Target, the chaperone NapD from Simiduia: MATSRIEPAHHIASLVIQFKAEHRTALHHFIDNFTGAEIGVEENSKMVILITSESQQTIVDFIDQVQLRTGVLSANLVYHFSEAETSTQGAQHETA

Starting nanobody, numbered sequentially along its chain: DVQLVESGGGSVQAGGSLRLSCAASGKTFTLAAVGWFRQAPGKEREGVAAGRISDGSTYYADSVKGRFTVSLDNAENTVYLQMNSLKPEDTALYYCAANRLEIKNPLVDEVYKYWGQGTQVTVSS

A model of the two together, with the target as the first chain:
């Protein structure tokens, strides 16, 4: 194996966040400050957040940080797709 | 997880210089943002200087531009704040902060997860 065993992965996740209406603006501002997080459908004080990242840890860290925000009642992962890059196989196949 | 330890604070006369250090330990290989914040007595904490680890970009509050320089030492997991031409209004408790998430506006304290205990800087006239 000529390449590192630690590989970037491609992760796409969706969260559903329930929040108190009076904290909506602050929550939007918080989420908008993170690269790779996008606010999608929002209704009835629930919002769907799409997260894209090279690391599963980033998704975990985002959920943990959102759950601690004032006015957040819950943050639940509802979809997670991941594709680990097989850089030794993919790079040799693609570039050869 | 991540622990941050500031050092280098102290007392100095106006016009003087100090260099603050922030050593990060633990699972530091995924840090994406590091910043310096300060809080003077009776005031809200404010962002001073910050760095984005992915591209080395630096950010400064208007009140310190041209006087303070933030630098990143990836090999030592250490962030420095060089403070020159210090003024009495720079007197504050200075904090190092970090996050694993990439932050678009890194001078906003509410988006940082990891915080040090702070180091006191006192500038006398």
């Amino acid at each position: 194996m000529a390449t590192s065993r630690i590989e970037p992965a491609h992760h796409i996740a969706s969260l559903v966040i329930q929040f108190k209406a009076e904290h909506r603006t602050a929550l939007h501002h918080f989420i908008d400050n993170f690269t790779g997080a996008e606010i999608g459908v929002e209704e009835n004080s629930k919002m769907v957040i799409l997260i894209t990242s090279e690391s599963q840890q980033t998704i975990v860290d985002f959920i943990d940080q959102v759950q601690l925000r004032t006015g957040v009642l819950s943050a639940n992962l509802v979809y997670h797709f991941s594709e680990a890059e097989t850089s030794t196989q993919g790079a040799q196949h693609e570039t050869a | 997880d991540v622990q941050l330890v500031e050092s280098g604070g102290g007392s100095v006369q106006a016009g003087g210089s100090l260099r603050l250090s922030c050593a990060a330990s633990g699972k530091t290989f995924t840090l994406a943002a590091v910043g310096w914040f300060r809080q003077a007595p009776g005031k809200e904490r404010e962002g001073v200087a910050a760095g984005r680890i992915s591209d080395g970009s630096t950010y400064y509050a208007d009140s310190v531009k041209g006087r303070f320089t933030v630098s990143l030492d990836n090999a030592e997991n250490t962030v420095y704040l060089q403070m020159n031409s210090l003024k009495p209004e720079d007197t504050a408790l200075y904090y190092c902060a970090a996050n694993r998430l990439e932050i678009k506006n890194p001078l906003v304290d509410e988006v940082y997860k990891y915080w040090g205990q702070g180091t006191q800087v006192t500038v006398s006239s």

All structures and outcomes here are computed predictions, unverified by experiment.

## Design 1

What is the verdict on mutating the binder's glutamate 102 to valine?

Result: Neutral, with predicted binding about unchanged. In CDR3, both residues pack against the target's loop residue Thr35 and form a backbone-to-backbone hydrogen bond with it, so the glutamate's charge seems to add little. The starting design remains the reference.

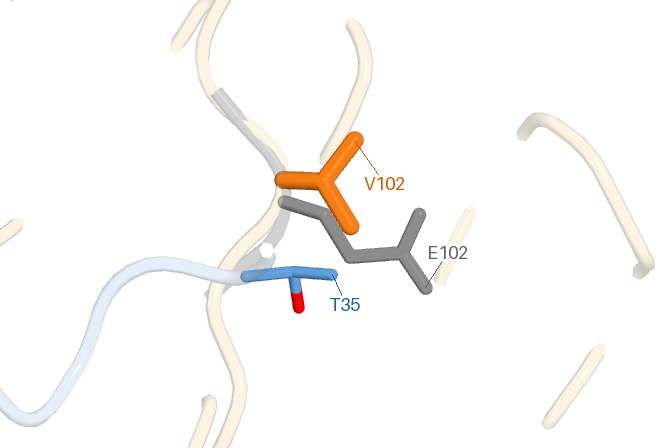
Glutamate 102 to valine beside Thr35, with the old side chain gray, the new one orange and the target blue. The close-ups each come from a single predicted structure, whose polar contacts are dashed; a bond that most other predictions lack is treated as absent in the text.

## Design 2

Is binding better after mutating leucine 101 to lysine, or not?

Result: Not. It is predicted to be far worse. Leu101 in CDR3 rests against the target's Phe34, Thr58 and Phe62. The mutant cannot be placed reliably, but a charge in this largely hydrophobic patch is probably costly.

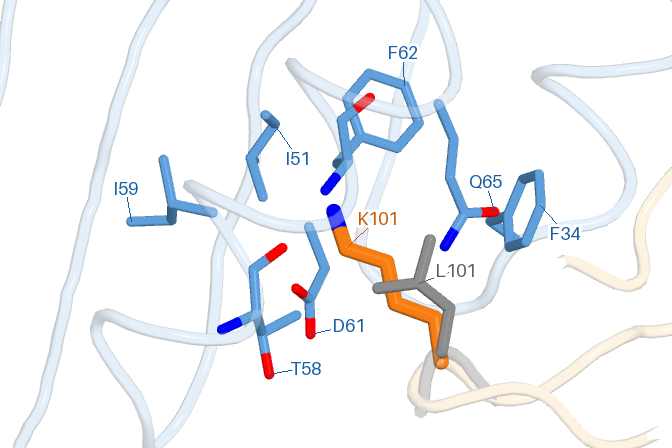
Leucine 101 to lysine, overlaid on the reference pose near target Phe34, Thr58 and Phe62.

## Design 3

Would skipping the combination of isoleucine 53 to tryptophan, arginine 100 to tyrosine, leucine 101 to alanine and glutamate 102 to aspartate mean missing a better binder?

Result: No, predicted binding declines. Alanine may be too small to replace Leu101 against the target's aromatic rings, but with four mutations and an uncertain pose, the cause stays open.

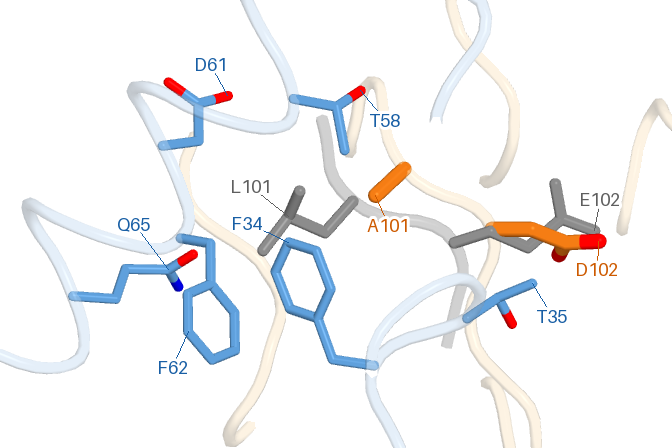
Leucine 101 to alanine and glutamate 102 to aspartate, near target Phe34, Thr35 and Phe62.

## Design 4

How do leucine 101 to isoleucine, glutamate 102 to glutamine, isoleucine 103 to tyrosine and glutamate 110 to aspartate together affect the bound state?

Result: It is predicted to be destabilised. No dependable pose emerges. Leu101 and Ile103 both touch the target's Phe34, so reshaping them together may spoil the fit, though neither is tested alone here.

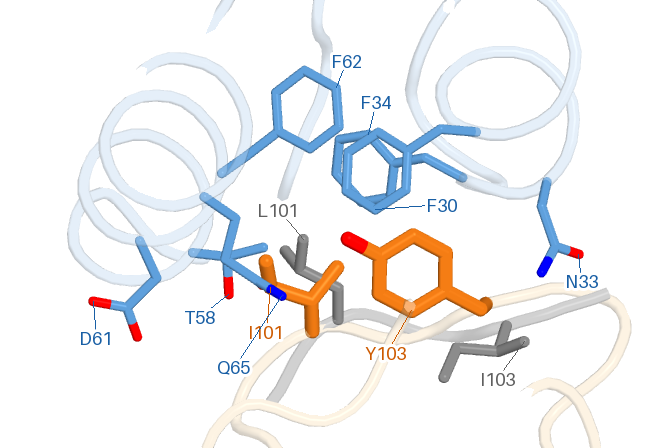
Leucine 101 to isoleucine and isoleucine 103 to tyrosine, around target Phe34 and Phe62.

## Design 5

If glutamate 102 to aspartate is introduced alone, does binding go down?

Result: No, predicted binding rises sharply. Asp102 keeps the backbone bond and packing with the target's Thr35 and adds another hydrogen bond to it. The shorter side chain probably holds its carboxylate at a better distance. Although the binder's Val111 loses contact with target Phe30, this becomes the reference.

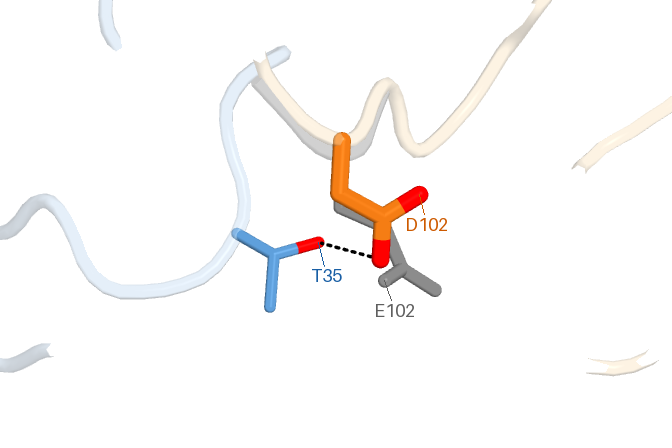
Glutamate 102 to aspartate beside target Thr35.

## Design 6

Does lysine 104 to serine improve binding, or is it a liability?

Result: It is a major predicted liability. Lys104 in CDR3 hydrogen-bonds to the backbone of the target's Asp32, packs on Asn33 and pairs backbones with it. The mutant's pose is unresolved, but serine probably lacks the reach to engage this helix end in the same way.

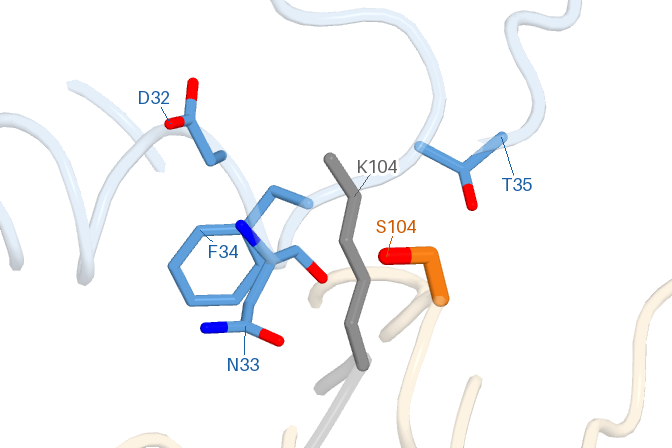
Lysine 104 to serine near target Asp32 and Asn33.

## Design 7

What is the verdict on valine 111 to proline?

Result: Favourable, as predicted binding improves. Both residues pack against the target's Asn33 and Phe34. Elsewhere, the binder's Lys104 gains packing on Asp32, while Asp102 loses its extra bond to Thr35. That exchange does not clearly explain the gain; proline may help by stiffening CDR3. This becomes the reference.

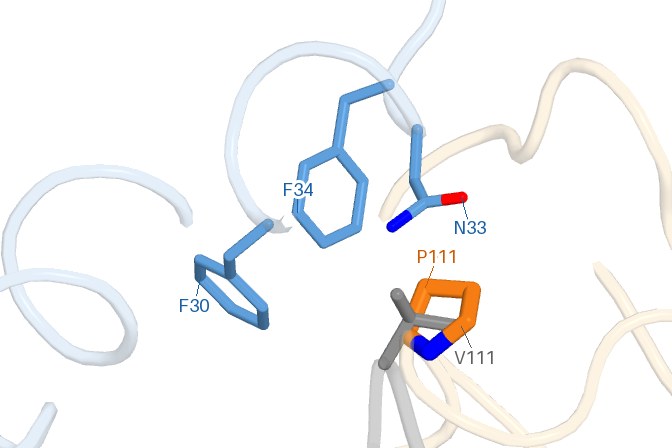
Valine 111 to proline beside target Phe30, Asn33 and Phe34.

## Design 8

Is binding better after proline 111 to leucine, or not?

Result: Not. The prediction is worse. Leucine keeps the contacts with target Asn33 and Phe34 and also reaches Phe30. The binder's Arg52 and Asp102 gain hydrogen bonds to Thr35, while Lys104 loses its packing on Asp32. A decline despite added contacts fits the idea that proline's rigidity matters.

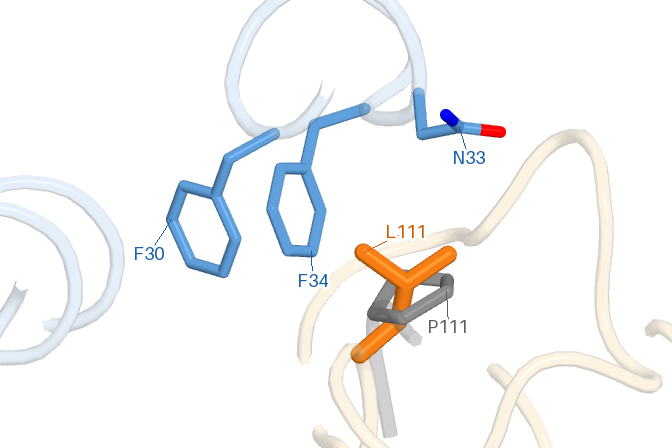
Proline 111 to leucine beside target Phe30, Asn33 and Phe34.

## Design 9

Would skipping the combination of lysine 27 to asparagine, leucine 101 to isoleucine, aspartate 102 to leucine and glutamate 110 to aspartate mean missing a better binder?

Result: No, predicted binding falls steeply, leaving no trustworthy pose. Lys27 in CDR1 only grazes the target's Gln57. Likelier causes are the loss of Asp102 or of Leu101, which now also touches target Asp61 and Gln65, but their effects cannot be separated.

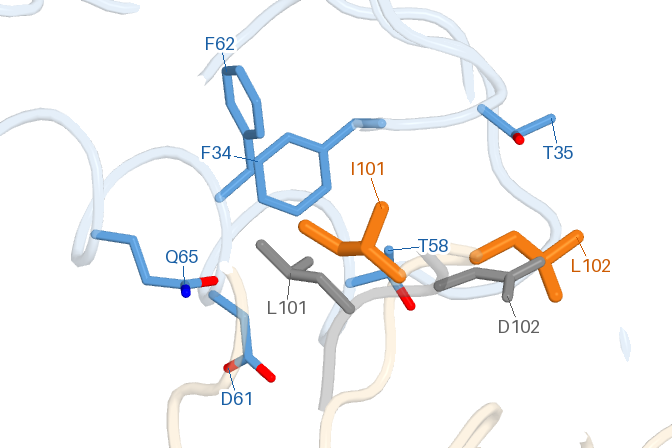
Leucine 101 to isoleucine and aspartate 102 to leucine, near target Phe34, Thr35 and Phe62.

## Design 10

How do arginine 100 to glutamate, aspartate 102 to leucine, isoleucine 103 to tyrosine and glutamate 110 to tyrosine together affect the bound state?

Result: It is strongly destabilised in the model. In the reference, Arg100 forms a salt bridge with the target's Asp61, and Glu110 with its Arg69. The mutations remove both pairings and could set like charges against each other at Asp61. The pose is uncertain, and any of the four may contribute.

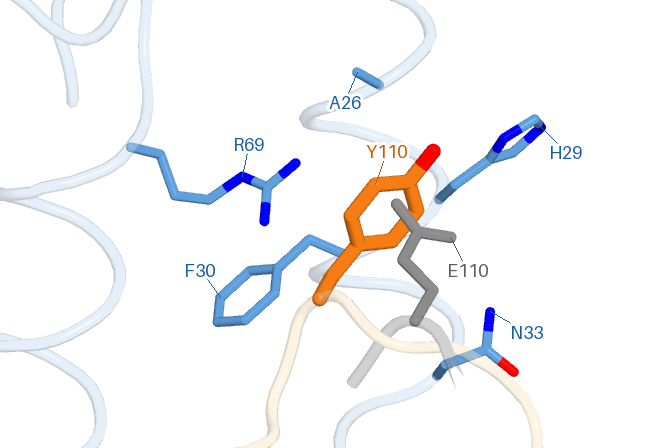
Glutamate 110 to tyrosine near target His29 and Arg69.

## Design 11

With phenylalanine 29 to serine, isoleucine 53 to threonine, serine 57 to lysine and glutamate 110 to aspartate, does binding go down?

Result: No, it is predicted to go up. Asp110 keeps the salt bridge to the target's Arg69 but loses glutamate's hydrogen bond to His29. The other three positions, in CDR1 and CDR2, have no lasting target contact before or after. The binder's Asp102 regains its extra bond to Thr35, and Lys104 stops packing on Asp32. No single mutation can be credited, and all four enter the reference.

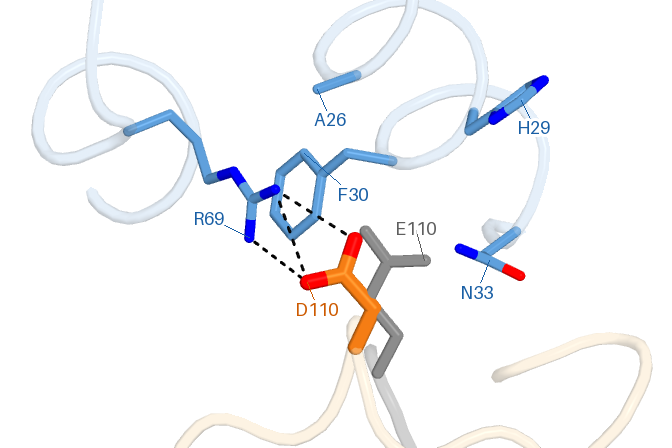
Glutamate 110 to aspartate near target His29 and Arg69.

## Design 12

Do asparagine 99 to glycine, arginine 100 to glutamine, isoleucine 103 to arginine and aspartate 110 to glycine together improve binding, or are they a liability?

Result: They are a severe predicted liability. They remove the side chains that hydrogen-bond to the target's Gln65, pair with Asp61 and Arg69, and pack on Phe34. Two glycines may also loosen CDR3. The pose is unreliable, and the individual costs are unknown.

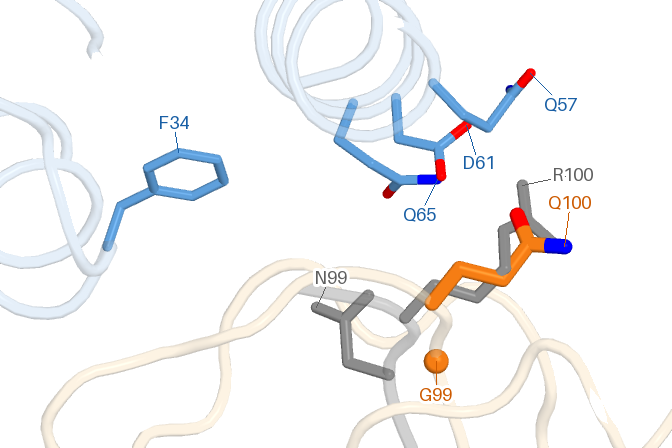
Arginine 100 to glutamine and asparagine 99 to glycine, near target Asp61 and Gln65.

## Design 13

What is the verdict on arginine 52 to lysine?

Result: Neutral, with similar binding expected. Arg52 in CDR2 only brushes the target's Thr35, and lysine makes no persistent contact, so little seems to be at stake. The reference keeps arginine.

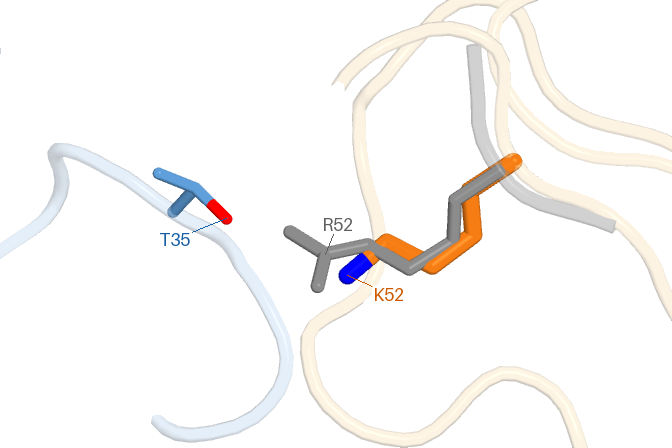
Arginine 52 to lysine near target Thr35.

## Design 14

Is binding better after isoleucine 103 to glutamine, or not?

Result: Not. It is computed to be much worse. Ile103 lies against the target's Phe34. The mutant's placement is unclear, but a polar amide is probably a poor substitute for branched hydrocarbon beside that ring.

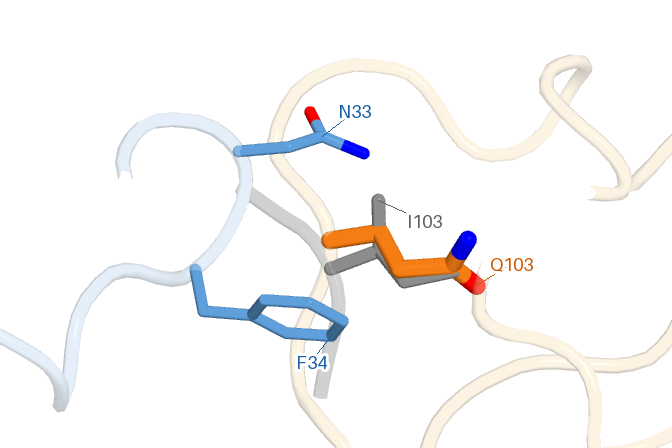
Isoleucine 103 to glutamine beside target Asn33 and Phe34.

## Design 15

Would skipping aspartate 102 to tyrosine mean missing a better binder?

Result: No, predicted binding declines sharply. Tyrosine keeps only the backbone bond to the target's Thr35, losing the packing and the extra hydrogen bond. The binder's Asn99 loses its bond to Gln65, and Leu101 leaves Asp61 and Gln65. New contacts from Arg100 to target Gln57 and Thr58, and from Pro111's backbone to Gln65, do not compensate. The bulky ring seems to shift the loop.

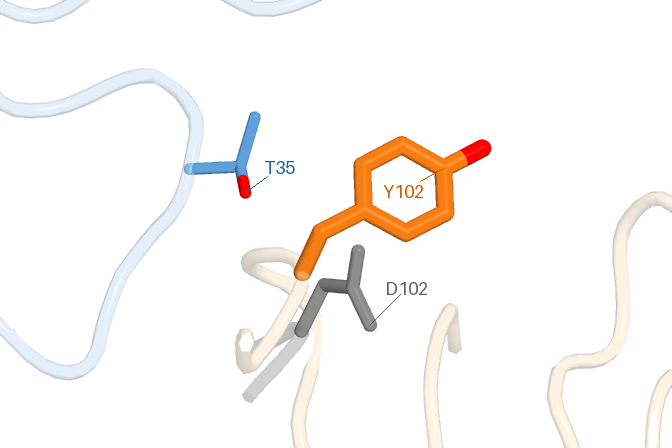
Aspartate 102 to tyrosine beside target Thr35.

## Design 16

How does isoleucine 103 to arginine affect the bound state?

Result: It is predicted to be greatly destabilised, with no well-defined pose. As with glutamine, a polar group replaces isoleucine beside the target's Phe34, supporting a need for hydrophobic packing. This mutation alone could account for the decline in design 12.

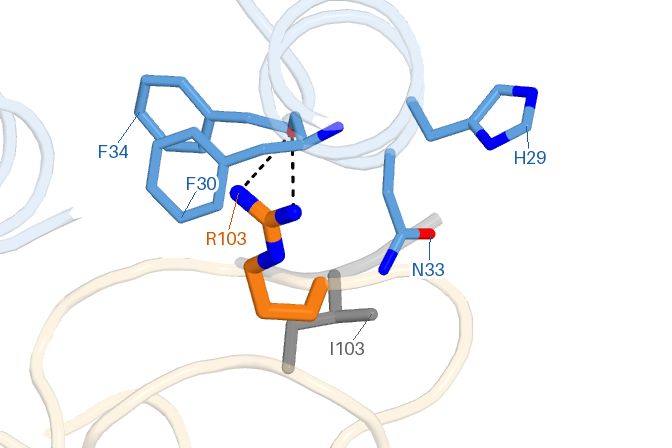
Isoleucine 103 to arginine near target Phe30, Asn33 and Phe34.

## Design 17

If proline 111 to glutamine is introduced, does binding go down?

Result: Yes, predicted binding drops. Glutamine packs on the target's Phe30 and Asn33, hydrogen-bonding to the backbone of the first and to the second, but loses contact with Phe34. The binder's Asn105 also gains a backbone bond to Asn33. Proline now outperforms valine, leucine and glutamine, suggesting that its constrained shape matters more than extra contacts.

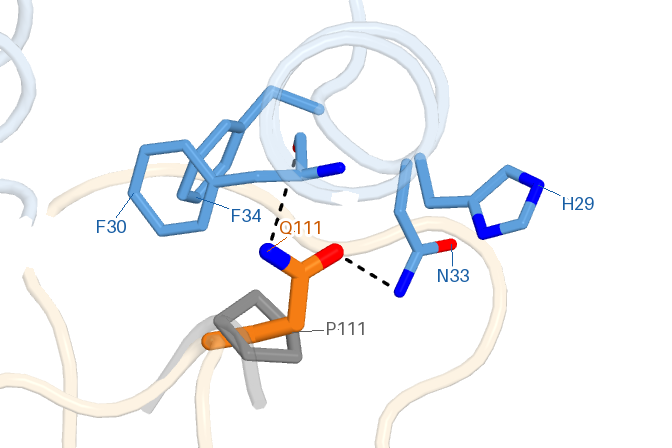
Proline 111 to glutamine beside target Phe30, Asn33 and Phe34.

## Design 18

Do arginine 100 to tyrosine, leucine 101 to asparagine, proline 111 to phenylalanine and lysine 113 to arginine together improve binding, or are they a liability?

Result: They are a large predicted liability. The set removes the salt bridge to target Asp61, puts a polar group by Phe34 and Phe62, gives up proline and alters a residue that packs on Gln65. Without a credible pose, the loss cannot be apportioned.

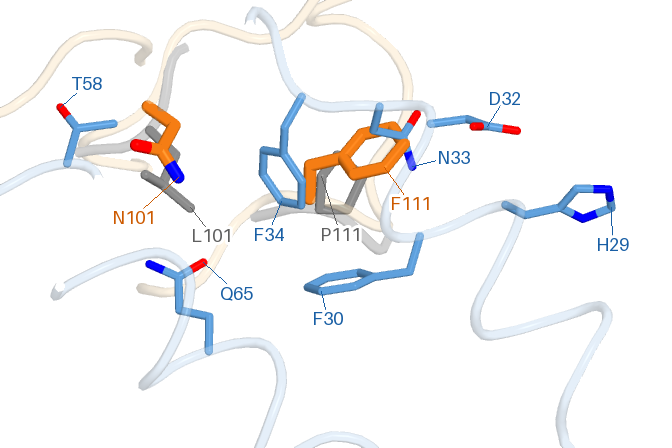
Leucine 101 to asparagine and proline 111 to phenylalanine, overlaid on the reference pose near target Asn33, Phe34 and Thr58.

## Design 19

What is the verdict on leucine 101 to phenylalanine?

Result: Unfavourable, with weaker predicted binding. The ring keeps the target's Phe34, Thr58 and Phe62 and reaches Gly36, Ala37 and Ile51, but leaves Asp61 and Gln65. The binder's Arg100 and Lys104 gain packing, yet Asn99 loses its bond to Gln65, Asp102 its extra bond to Thr35, and Ile103 its contact with Phe34. The larger side chain apparently fits at its neighbours' expense.

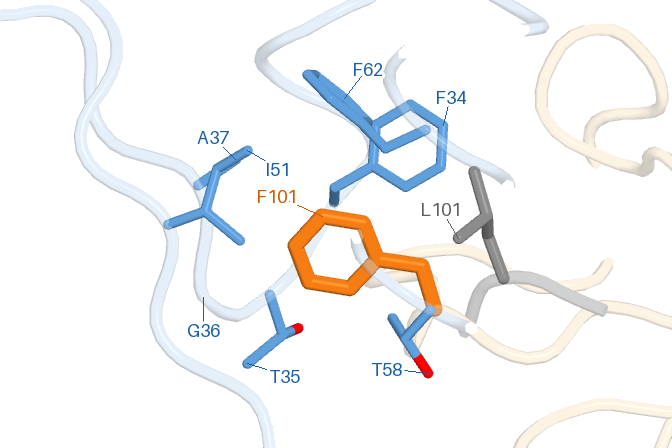
Leucine 101 to phenylalanine among target Phe34, Ile51, Thr58 and Phe62.

## What the predictions favor

The best overall is design 11, predicted to bind far better than the start. It carries Ser29, Thr53, Lys57, Asp102, Asp110 and Pro111.

Final sequence: DVQLVESGGGSVQAGGSLRLSCAASGKTSTLAAVGWFRQAPGKEREGVAAGRTSDGKTYYADSVKGRFTVSLDNAENTVYLQMNSLKPEDTALYYCAANRLDIKNPLVDDPYKYWGQGTQVTVSS

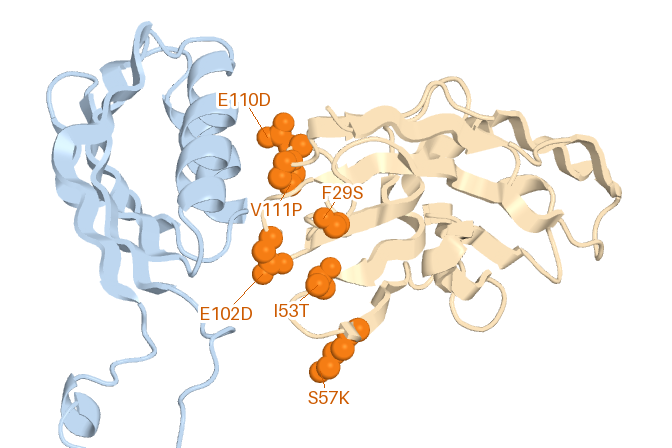
The final complex, with the target pale blue, the binder pale orange and the mutated side chains as orange spheres.

CDR3 carries the modelled interface, centred on the target's Phe34. The predictions favor medium-sized hydrophobic side chains there: Leu101, which also reaches the helix bearing Thr58 and Phe62, and Ile103. They favor a short, acidic Asp102 beside target Thr35, a long Lys104 at Asp32 and Asn33, and a rigid Pro111 against Asn33 and Phe34.

Around this core, the binder's Arg100 and Asp110 pair with target Asp61 and Arg69, while Asn99 and Lys113 meet Gln65. These appear worth keeping, though none is mutated alone.

The predictions argue against lysine at 101, polar or charged residues at 103, aromatic bulk at 101 or 102, serine at 104, and trading Pro111 for a side chain that merely makes more contacts.